Editing an antibody Fv against an antibiotic biosynthesis monooxygenase

The starting design is an antibody Fv modelled against a helix and neighbouring loops and strands of an antibiotic biosynthesis monooxygenase from an Alphaproteobacteria bacterium. All structures and binding effects here are computed rather than measured.

Target: MGGEPMLIVTGEIEIDPAAAEALRAAALPMMEATAREPGCRFYRFYQDVGRPGVFRVYEEWESQADLDAHMTTPHMAEWRRALGEIGVRRRQVRILSGATVREL

Starting design: VH: EVQLVESGGGLVQPGGSLRLSCAASGFTFSEYVFHWVRQAPGKGLEWVAYINTEFDSTSYADSVKGRFTISADTSKNTAYLQMNSLRAEDTAVYYCARGKRYRRFIFGYWGQGTLVTVSS VL: DIQMTQSPSSLSASVGDRVTITCRASQSISNALAWYQQKPGKAPKLLIYSASKLQSGVPSRFSGSRSGTDFTLTISSLQPEDFATYYCQQLYYSSPTLTFGQGTKVEIK

In silico complex, binder last:
Amino acid sequence: MGGEPMLIVTGEIEIDPAAAEALRAAALPMMEATAREPGCRFYRFYQDVGRPGVFRVYEEWESQADLDAHMTTPHMAEWRRALGEIGVRRRQVRILSGATVREL
Amino acid sequence: EVQLVESGGGLVQPGGSLRLSCAASGFTFSEYVFHWVRQAPGKGLEWVAYINTEFDSTSYADSVKGRFTISADTSKNTAYLQMNSLRAEDTAVYYCARGKRYRRFIFGYWGQGTLVTVSS
Amino acid sequence: DIQMTQSPSSLSASVGDRVTITCRASQSISNALAWYQQKPGKAPKLLIYSASKLQSGVPSRFSGSRSGTDFTLTISSLQPEDFATYYCQQLYYSSPTLTFGQGTKVEIK
């Protein structure tokens, strides 16, 4: 299997639950645009089933250079602007490296 | 194994319509981006359209915008290209292509093609 | 639209030759470029994606590189089965279209 090392980026973003539709509306074009980046293997947001104002992003990137390039894209800039309008109460996002993959 | 089988090509007069089908098998249809690519006789490849089934979003080449519509029916594992107002320059072999699983816009798999001839 | 200028449009080469094909994008497209091989009467086959990554099952004599907006496909030692037409394609995230180059036909000398 090629494509080493892979980076995993994942974490939580907490907002006012009343703004969840605004976050969904901003996240859809963000996911679509990010999926087109050549180093993006996977990029999705998930809503916490028990905490409707909490969303988890899960991302897979081919390299640190690809992740660095992602940070400078126009869709990342628009995402930051949208989060500013929504208001983020808490954000904790981490980069994980050195993982290997096997199927269950 | 991944299979993409195009159908619906044929001879049609200018101004006519055809609907092409791309029947997919060997994978979970709803996880992928599907493309149509055409090749006129003796010419190069021309991208026509894509549908990203995950986000229900589409895009078209300028040469077909307003005349062609790409769609997908997940329950039938089939992508479609509705071609209206056909012109002689639309004559080509039409290929269906599927993106890779995790690099969705890279054309990893191609069908055999179906010939569309627009002529009087 | 992003134009892809592919050169040469054709070339003649012998088995064992090093072959180089170039595509130039009309603007920056990062690494969002793929290379395809097509033999007569057949569908195209993916060779290289993300400018330089070799698709599974493709021989290692094929390689791709990028310098700015110039992209190169190289065949280090041409084999009889490599006589075909080659296409580049841009897949840039902000492009509404996914434009191919015009193609390069590689013929036996």
């Amino acid at each position: 299997m090629g494509g080493e090392p892979m980076l995993i980026v994942t974490g939580e973003i907490e907002i006012d639950p009343a703004a969840a539709e605004a976050l969904r509306a901003a996240a859809l074009p963000m996911m679509e645009a990010t999926a087109r980046e050549p180093g993006c293997r996977f990029y999705r947001f998930y809503q916490d089933v028990g905490r409707p104002g909490v969303f988890r992003v899960y991302e897979e990137w081919e390299s640190q250079a690809d992740l660095d390039a992602h940070m400078t894209t126009p869709h990342m800039a628009e995402w930051r602007r949208a989060l500013g309008e929504i208001g983020v109460r808490r954000r904790q996002v981490r980069i994980l490296s050195g993982a290997t993959v096997r199927e269950l | 194994e991944v299979q993409l089988v195009e159908s619906g090509g044929g001879l049609v007069q200018p101004g006519g319509s055809l609907r092409l089908s791309c029947a997919a098998s060997g994978f979970t249809f709803s996880e992928y981006v599907f493309h149509w690519v055409r090749q006129a006789p003796g010419k190069g490849l021309e991208w026509v359209a894509y549908i990203n089934t995950e986000f229900d979003s589409t895009s078209y080449a300028d040469s077909v915008k307003g005349r062609f519509t790409i769609s997908a029916d997940t329950s039938k594992n089939t992508a479609y290209l509705q071609m209206n107002s056909l012109r002689a320059e639309d004559t080509a072999v039409y290929y269906c292509a599927r993106g890779k699983r995790y690099r969705r816009f890279i054309f990893g798999y191609w069908g055999q093609g179906t010939l569309v001839t627009v002529s009087s | 639209d992003i134009q892809m200028t592919q050169s040469p449009s054709s070339l003649s080469a012998s088995v064992g030759d090093r072959v180089t094909i170039t595509c130039r994008a009309s603007q920056s497209i990062s690494n969002a470029l793929a290379w395809y091989q097509q033999k007569p009467g057949k569908a195209p086959k993916l060779l290289i994606y993300s400018a330089s990554k070799l698709q599974s099952g493709v021989p290692s004599r094929f390689s791709g590189s990028r310098s700015g907006t110039d992209f190169t496909l190289t065949i280090s030692s041409l084999q009889p089965e490599d006589f075909a037409t080659y296409y580049c394609q841009q897949l840039y995230y902000s492009s509404p279209t996914l434009t191919f180059g015009q193609g390069t036909k590689v013929e036996i000398k």

Binder residues carry H: or L: for the heavy or light chain, and target residues have no prefix. Numbering runs sequentially along each chain.

CDR-H2 meets Met31 and Glu32 on the helix, and H:Glu54 forms a salt bridge with Arg44. CDR-H3 reaches Arg36, Arg41, Phe42 and Glu62, which also pairs with L:Lys53. CDR-L3 gathers around Arg36. Each trial edits the current lead, initially this design.

Trial 1. Leucine goes in place of L:Tyr92, whose backbone hydrogen-bonds to Arg36. Relative to the current lead, this makes the predicted interaction weaker. No reliable pose emerges. Leucine has the same backbone, so the tyrosine ring may help hold the loop in shape.

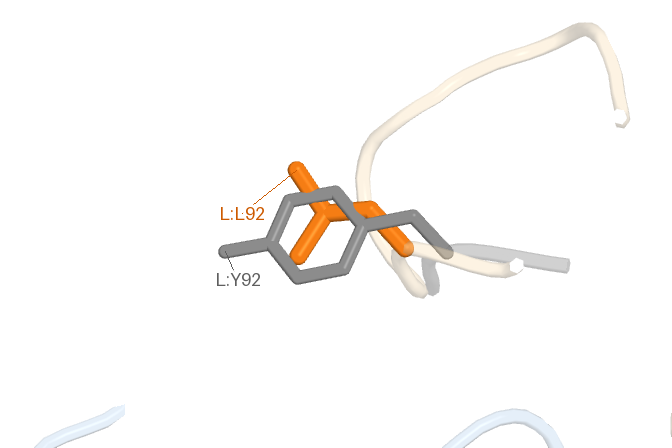
Leucine in place of L:Tyr92, with no target residue near enough to draw; close-ups show old side chains gray, new ones orange and target residues blue. Throughout, dashed lines are the polar contacts of just the one model drawn; the text goes by what most predictions agree on, which may be fewer bonds.

Trial 2. Tryptophan goes in place of H:Tyr102, which rests against Arg41 and Phe42. The computed effect on binding is detrimental. The variant cannot be placed with confidence; perhaps the larger ring fits poorly beside this strand.

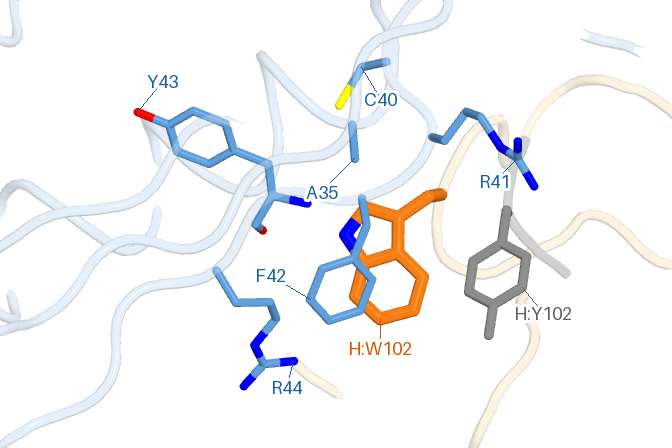
Tryptophan in place of H:Tyr102, laid onto the earlier pose, with Ala35 and Cys40 through Arg44.

Trial 3. Aspartate goes in place of the same H:Tyr102, and serine in place of L:Ala32, which grazes Pro38. This variant is predicted to bind more tightly and becomes the current lead. The aspartate lies against Arg41 but leaves Phe42, while the serine still only grazes Pro38. A negative charge plausibly suits the arginine, though neither edit can be credited separately.

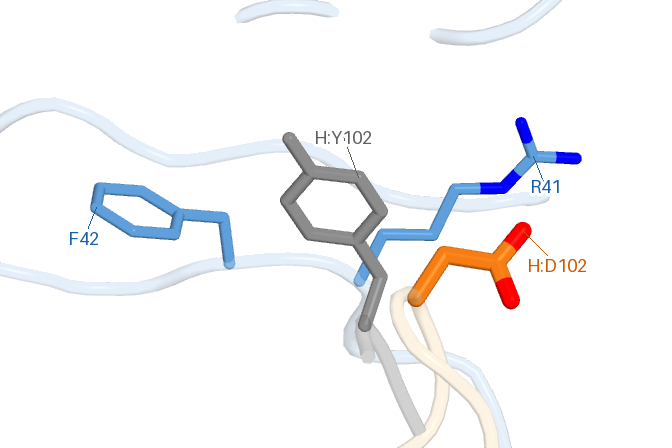
Aspartate in place of H:Tyr102, with Arg41 and Phe42.

Trial 4. Alanine goes in place of H:Phe105, which lies against Arg36. Carrying it, the binder is greatly impaired in predicted binding. Its placement becomes uncertain. An aromatic face can stack against arginine's flat, charged end, and a methyl group probably cannot replace that support.

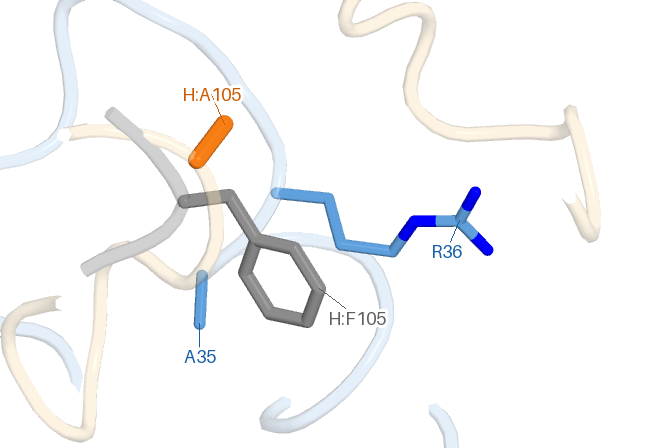
Alanine in place of H:Phe105, with Ala35 and Arg36.

Trial 5. Tryptophan goes in place of L:Ser95, another backbone hydrogen-bond partner of Arg36. The thing to know is that it sharply weakens the modelled interaction. There is no dependable pose to inspect, but a large side chain may distort this part of CDR-L3.

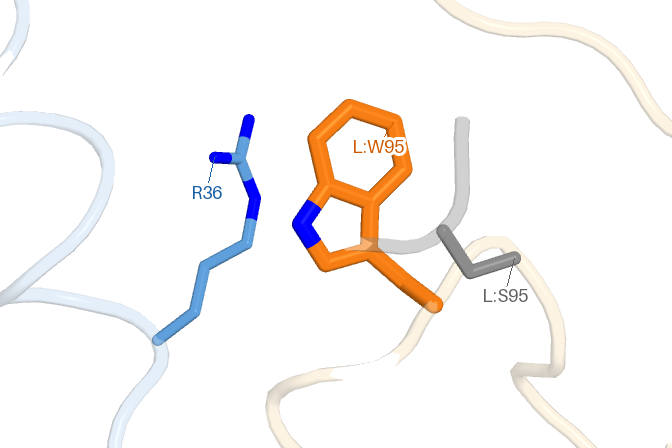
Tryptophan in place of L:Ser95, with Arg36.

Trial 6. Leucine goes in place of H:Thr53, a CDR-H2 residue without steady target contact. This makes the predicted interaction stronger, and the variant becomes the current lead. Leucine makes no steady contact either, though L:Asn31 now settles against Pro38. The contacts do not explain how the edit helps.

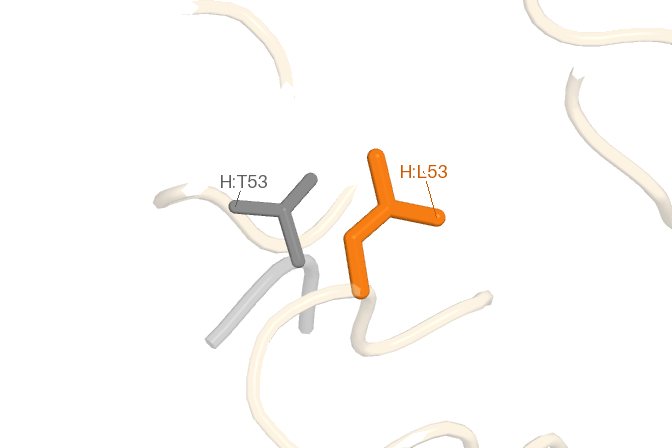
Leucine in place of H:Thr53, with no target residue near enough to draw.

Trial 7. Arginine goes in place of L:Leu91, which just brushes Arg36. The computed effect on binding is strongly detrimental. No trustworthy pose results. Leucine may shape the pocket around Arg36, where a second positive charge would also be unwelcome.

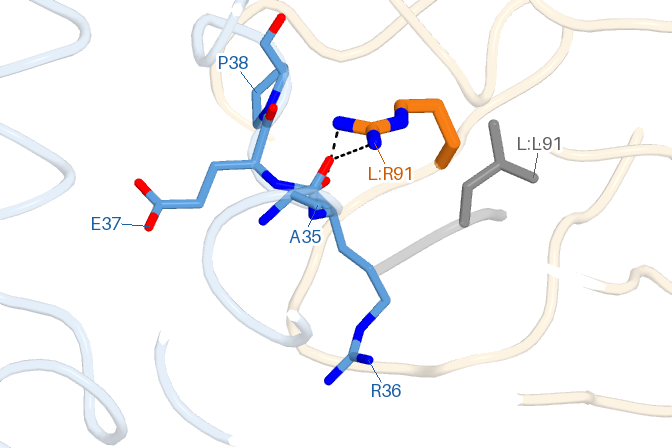
Arginine in place of L:Leu91, with Ala35 through Pro38.

Trial 8. Arginine goes in place of L:Ser32, which grazes Pro38, and threonine in place of L:Leu91, at the edge of Arg36. This variant is expected to bind far less tightly than the current lead. Its pose is unresolved. Crowding near Pro38 or loss of leucine's greasy bulk could be responsible.

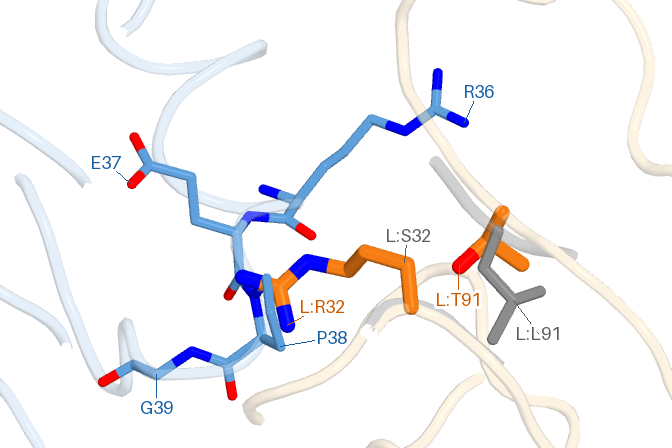
Arginine in place of L:Ser32 and threonine in place of L:Leu91, laid onto the earlier pose, with Arg36 through Gly39.

Trial 9. Isoleucine goes in place of H:Tyr50, which lightly touches Glu32 and Arg36, and leucine in place of H:Phe105, which lies against Arg36. Carrying both, the binder is severely impaired in predicted binding. No convincing pose is found. Two aromatic rings near Arg36 disappear together, so either loss could matter.

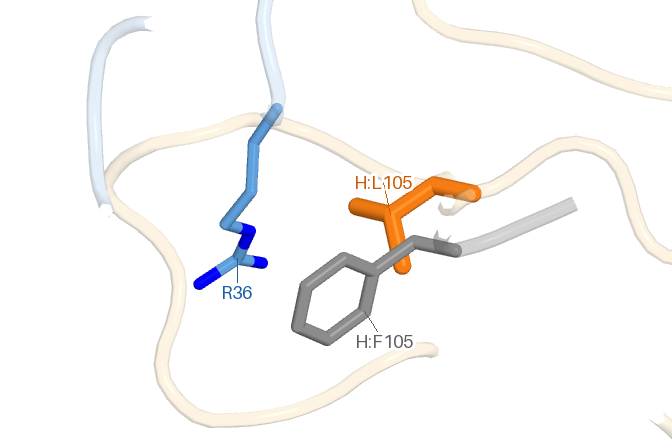
Leucine in place of H:Phe105, with Arg36.

Trial 10. Arginine goes in place of H:Phe55, which in the current lead covers Leu28, Met31 and Glu32. The thing to know is that it greatly weakens the modelled interaction. The binder has no reliable placement. Although Glu32 offers an opposite charge, the leucine and methionine probably need a hydrophobic partner.

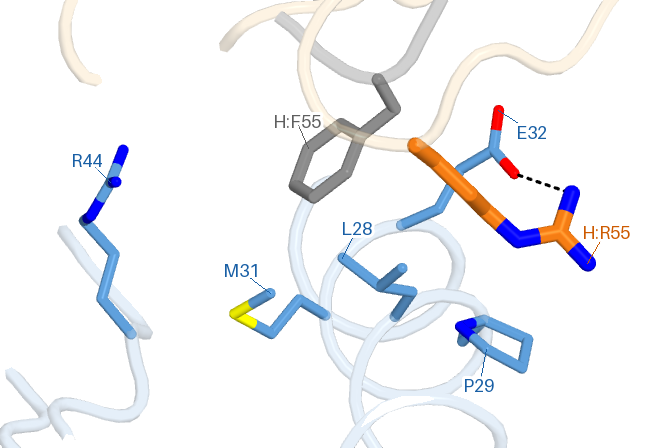
Arginine in place of H:Phe55, with Leu28, Pro29, Met31, Glu32 and Arg44.

Trial 11. Lysine goes in place of that same H:Phe55, and glutamine in place of H:Asp102, which at this stage only skims Cys40 and Arg41. Together they make the predicted interaction much weaker. The pose is again uncertain. This fits a dislike of charge on the hydrophobic patch, but losing the acid near Arg41 may contribute.

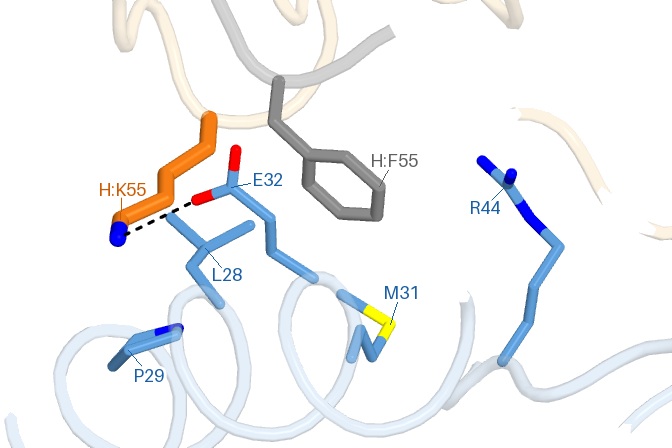
Lysine in place of H:Phe55, with Leu28, Pro29, Met31, Glu32 and Arg44.

Trial 12. Serine goes in place of H:Arg103, which hydrogen-bonds to the Pro38 backbone and lies against Glu62 in a salt bridge. The computed effect on binding is favorable, and this becomes the current lead. Serine only brushes Cys40 and Glu62; L:Lys53 gains a salt bridge with Asp66, while L:Tyr93 leaves Pro74. Removing a positive charge near Arg41 may outweigh the lost bonds.

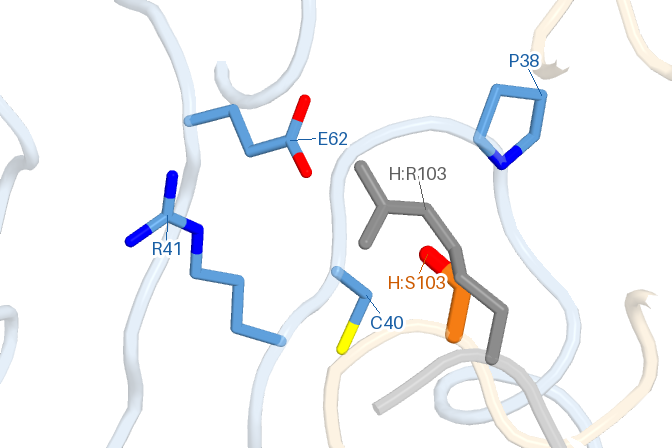
Serine in place of H:Arg103, with Pro38, Cys40, Arg41 and Glu62.

Trial 13. Serine goes in place of L:Leu91, on the fringe of Arg36. Taken alone, this variant is expected to bind far less tightly than the current lead. Serine still brushes Arg36 and H:Arg104 gains contact with Ala35, but H:Phe55 loses Leu28, L:Asn31 loses Pro38, and H:Asp102 nears the like-charged Glu62. Such scattered changes suggest that leucine supports the surrounding loops.

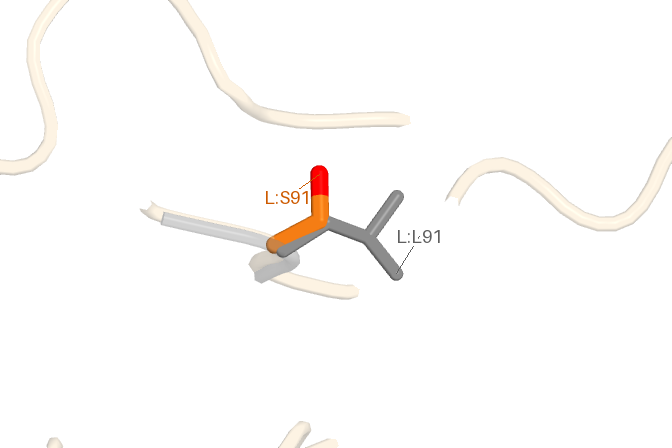
Serine in place of L:Leu91, with no target residue near enough to draw.

Trial 14. Glycine goes in place of L:Tyr93, which makes a backbone hydrogen bond to Arg36 and lies against Arg36, Glu37, Thr73 and His75. Carrying it, the binder is heavily impaired in predicted binding. The hydrogen bond survives, but the ring's contacts vanish and the pose shifts. CDR-H3 gains contacts with Ala35 and Pro38, while others with Leu28, Pro38 and Glu62 are lost. The ring likely anchors the binder across the helix and loops.

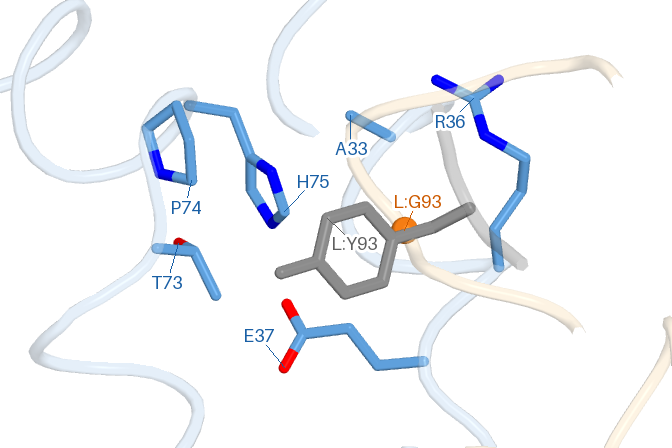
Glycine in place of L:Tyr93, with Ala33, Arg36, Glu37 and Thr73 through His75.

Trial 15. Tryptophan goes in place of H:Phe105, against Arg36, and asparagine in place of L:Ser50, which skims Pro38 and Gly39. The thing to know is that the pair strengthens the modelled interaction, becoming the current lead. Tryptophan keeps the Arg36 contact, asparagine rests on Pro38, and H:Asn52 hydrogen-bonds to Glu32. L:Tyr93 trades Glu37 for Pro74, and L:Lys53 loses its packing on Glu62 and its Asp66 salt bridge. A broader ring on Arg36 or a closer fit at Pro38 could explain the gain.

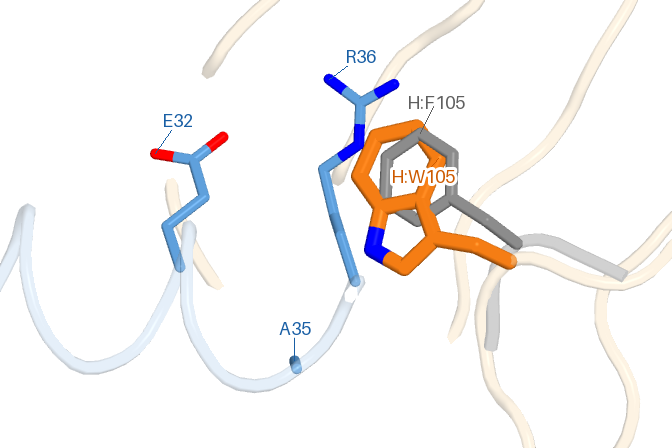
Tryptophan in place of H:Phe105, with Glu32, Ala35 and Arg36.

Trial 16. Lysine goes in place of L:Ser95, whose backbone hydrogen-bonds to Arg36. Relative to the current lead, this makes the predicted interaction much weaker. That bond persists, but another passes from L:Tyr93 to L:Leu91, and L:Tyr93 regains Glu37. These changes hardly explain so large a drop; with the tryptophan result, they suggest the loop prefers a small residue here.

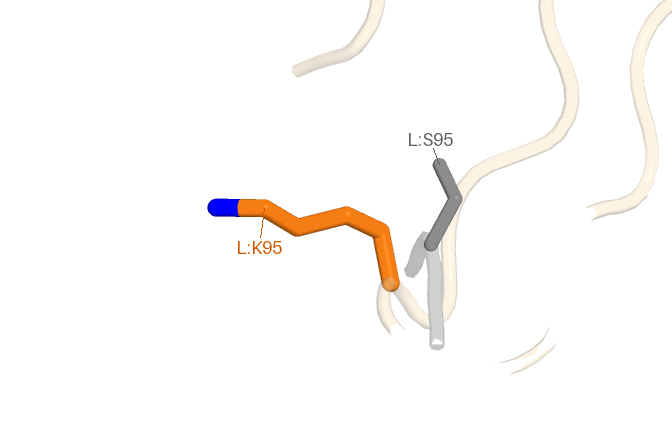
Lysine in place of L:Ser95, with no target residue near enough to draw.

Trial 17. Threonine goes in place of L:Ser30, which grazes Pro38. The computed effect on binding is about neutral, so the current lead stays. Threonine also grazes Pro38, while L:Tyr93 gains Glu37 and loses its hydrogen bond to Arg36. An extra methyl group seems tolerable at this edge.

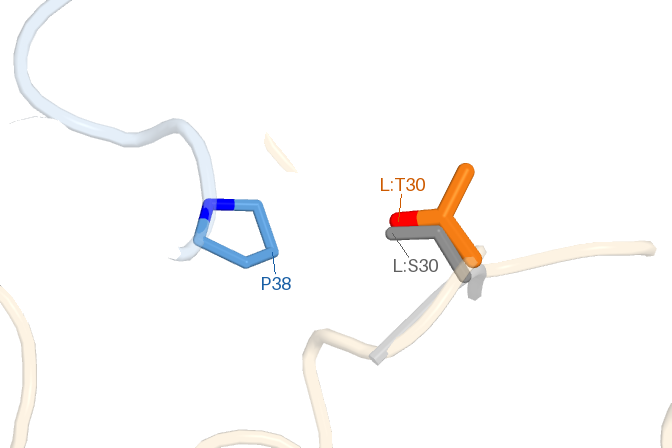
Threonine in place of L:Ser30, with Pro38.

The best design comes from trial 15, with a confidently modelled interface and far better predicted binding than the start. It carries H:Leu53, H:Asp102, H:Ser103, H:Trp105, L:Ser32 and L:Asn50.

Final design: VH: EVQLVESGGGLVQPGGSLRLSCAASGFTFSEYVFHWVRQAPGKGLEWVAYINLEFDSTSYADSVKGRFTISADTSKNTAYLQMNSLRAEDTAVYYCARGKRDSRWIFGYWGQGTLVTVSS VL: DIQMTQSPSSLSASVGDRVTITCRASQSISNSLAWYQQKPGKAPKLLIYNASKLQSGVPSRFSGSRSGTDFTLTISSLQPEDFATYYCQQLYYSSPTLTFGQGTKVEIK

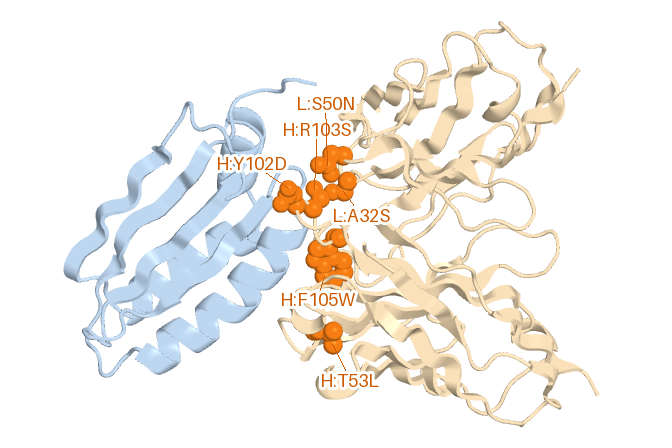
The final complex, with the target pale blue, the binder pale orange and side chains that differ from the start as orange spheres.

The predictions favor surrounding Arg36 with aromatic rings at H:105 and L:93 and backbone hydrogen bonds from L:Tyr92, L:Tyr93 and L:Ser95. The L:Tyr93 ring also covers Thr73 through His75. Leu28 and Met31 suit hydrophobic H:Phe55, while Glu32 takes hydrogen bonds from H:Asn52 and H:Ser57, and Pro38 supports L:Asn31 and L:Asn50. Acids suit the strand arginines: in the final model, H:Glu54 forms a salt bridge with Arg44 and H:Asp102 with Arg41.

The predictions also favor serine over arginine at H:103, and leucine at H:53 and L:91 despite their scant target contact. They argue against positive charge at H:55, tryptophan at H:102, charged or polar replacements at L:91, large side chains at L:95, and removing the rings at H:105, L:92 or L:93.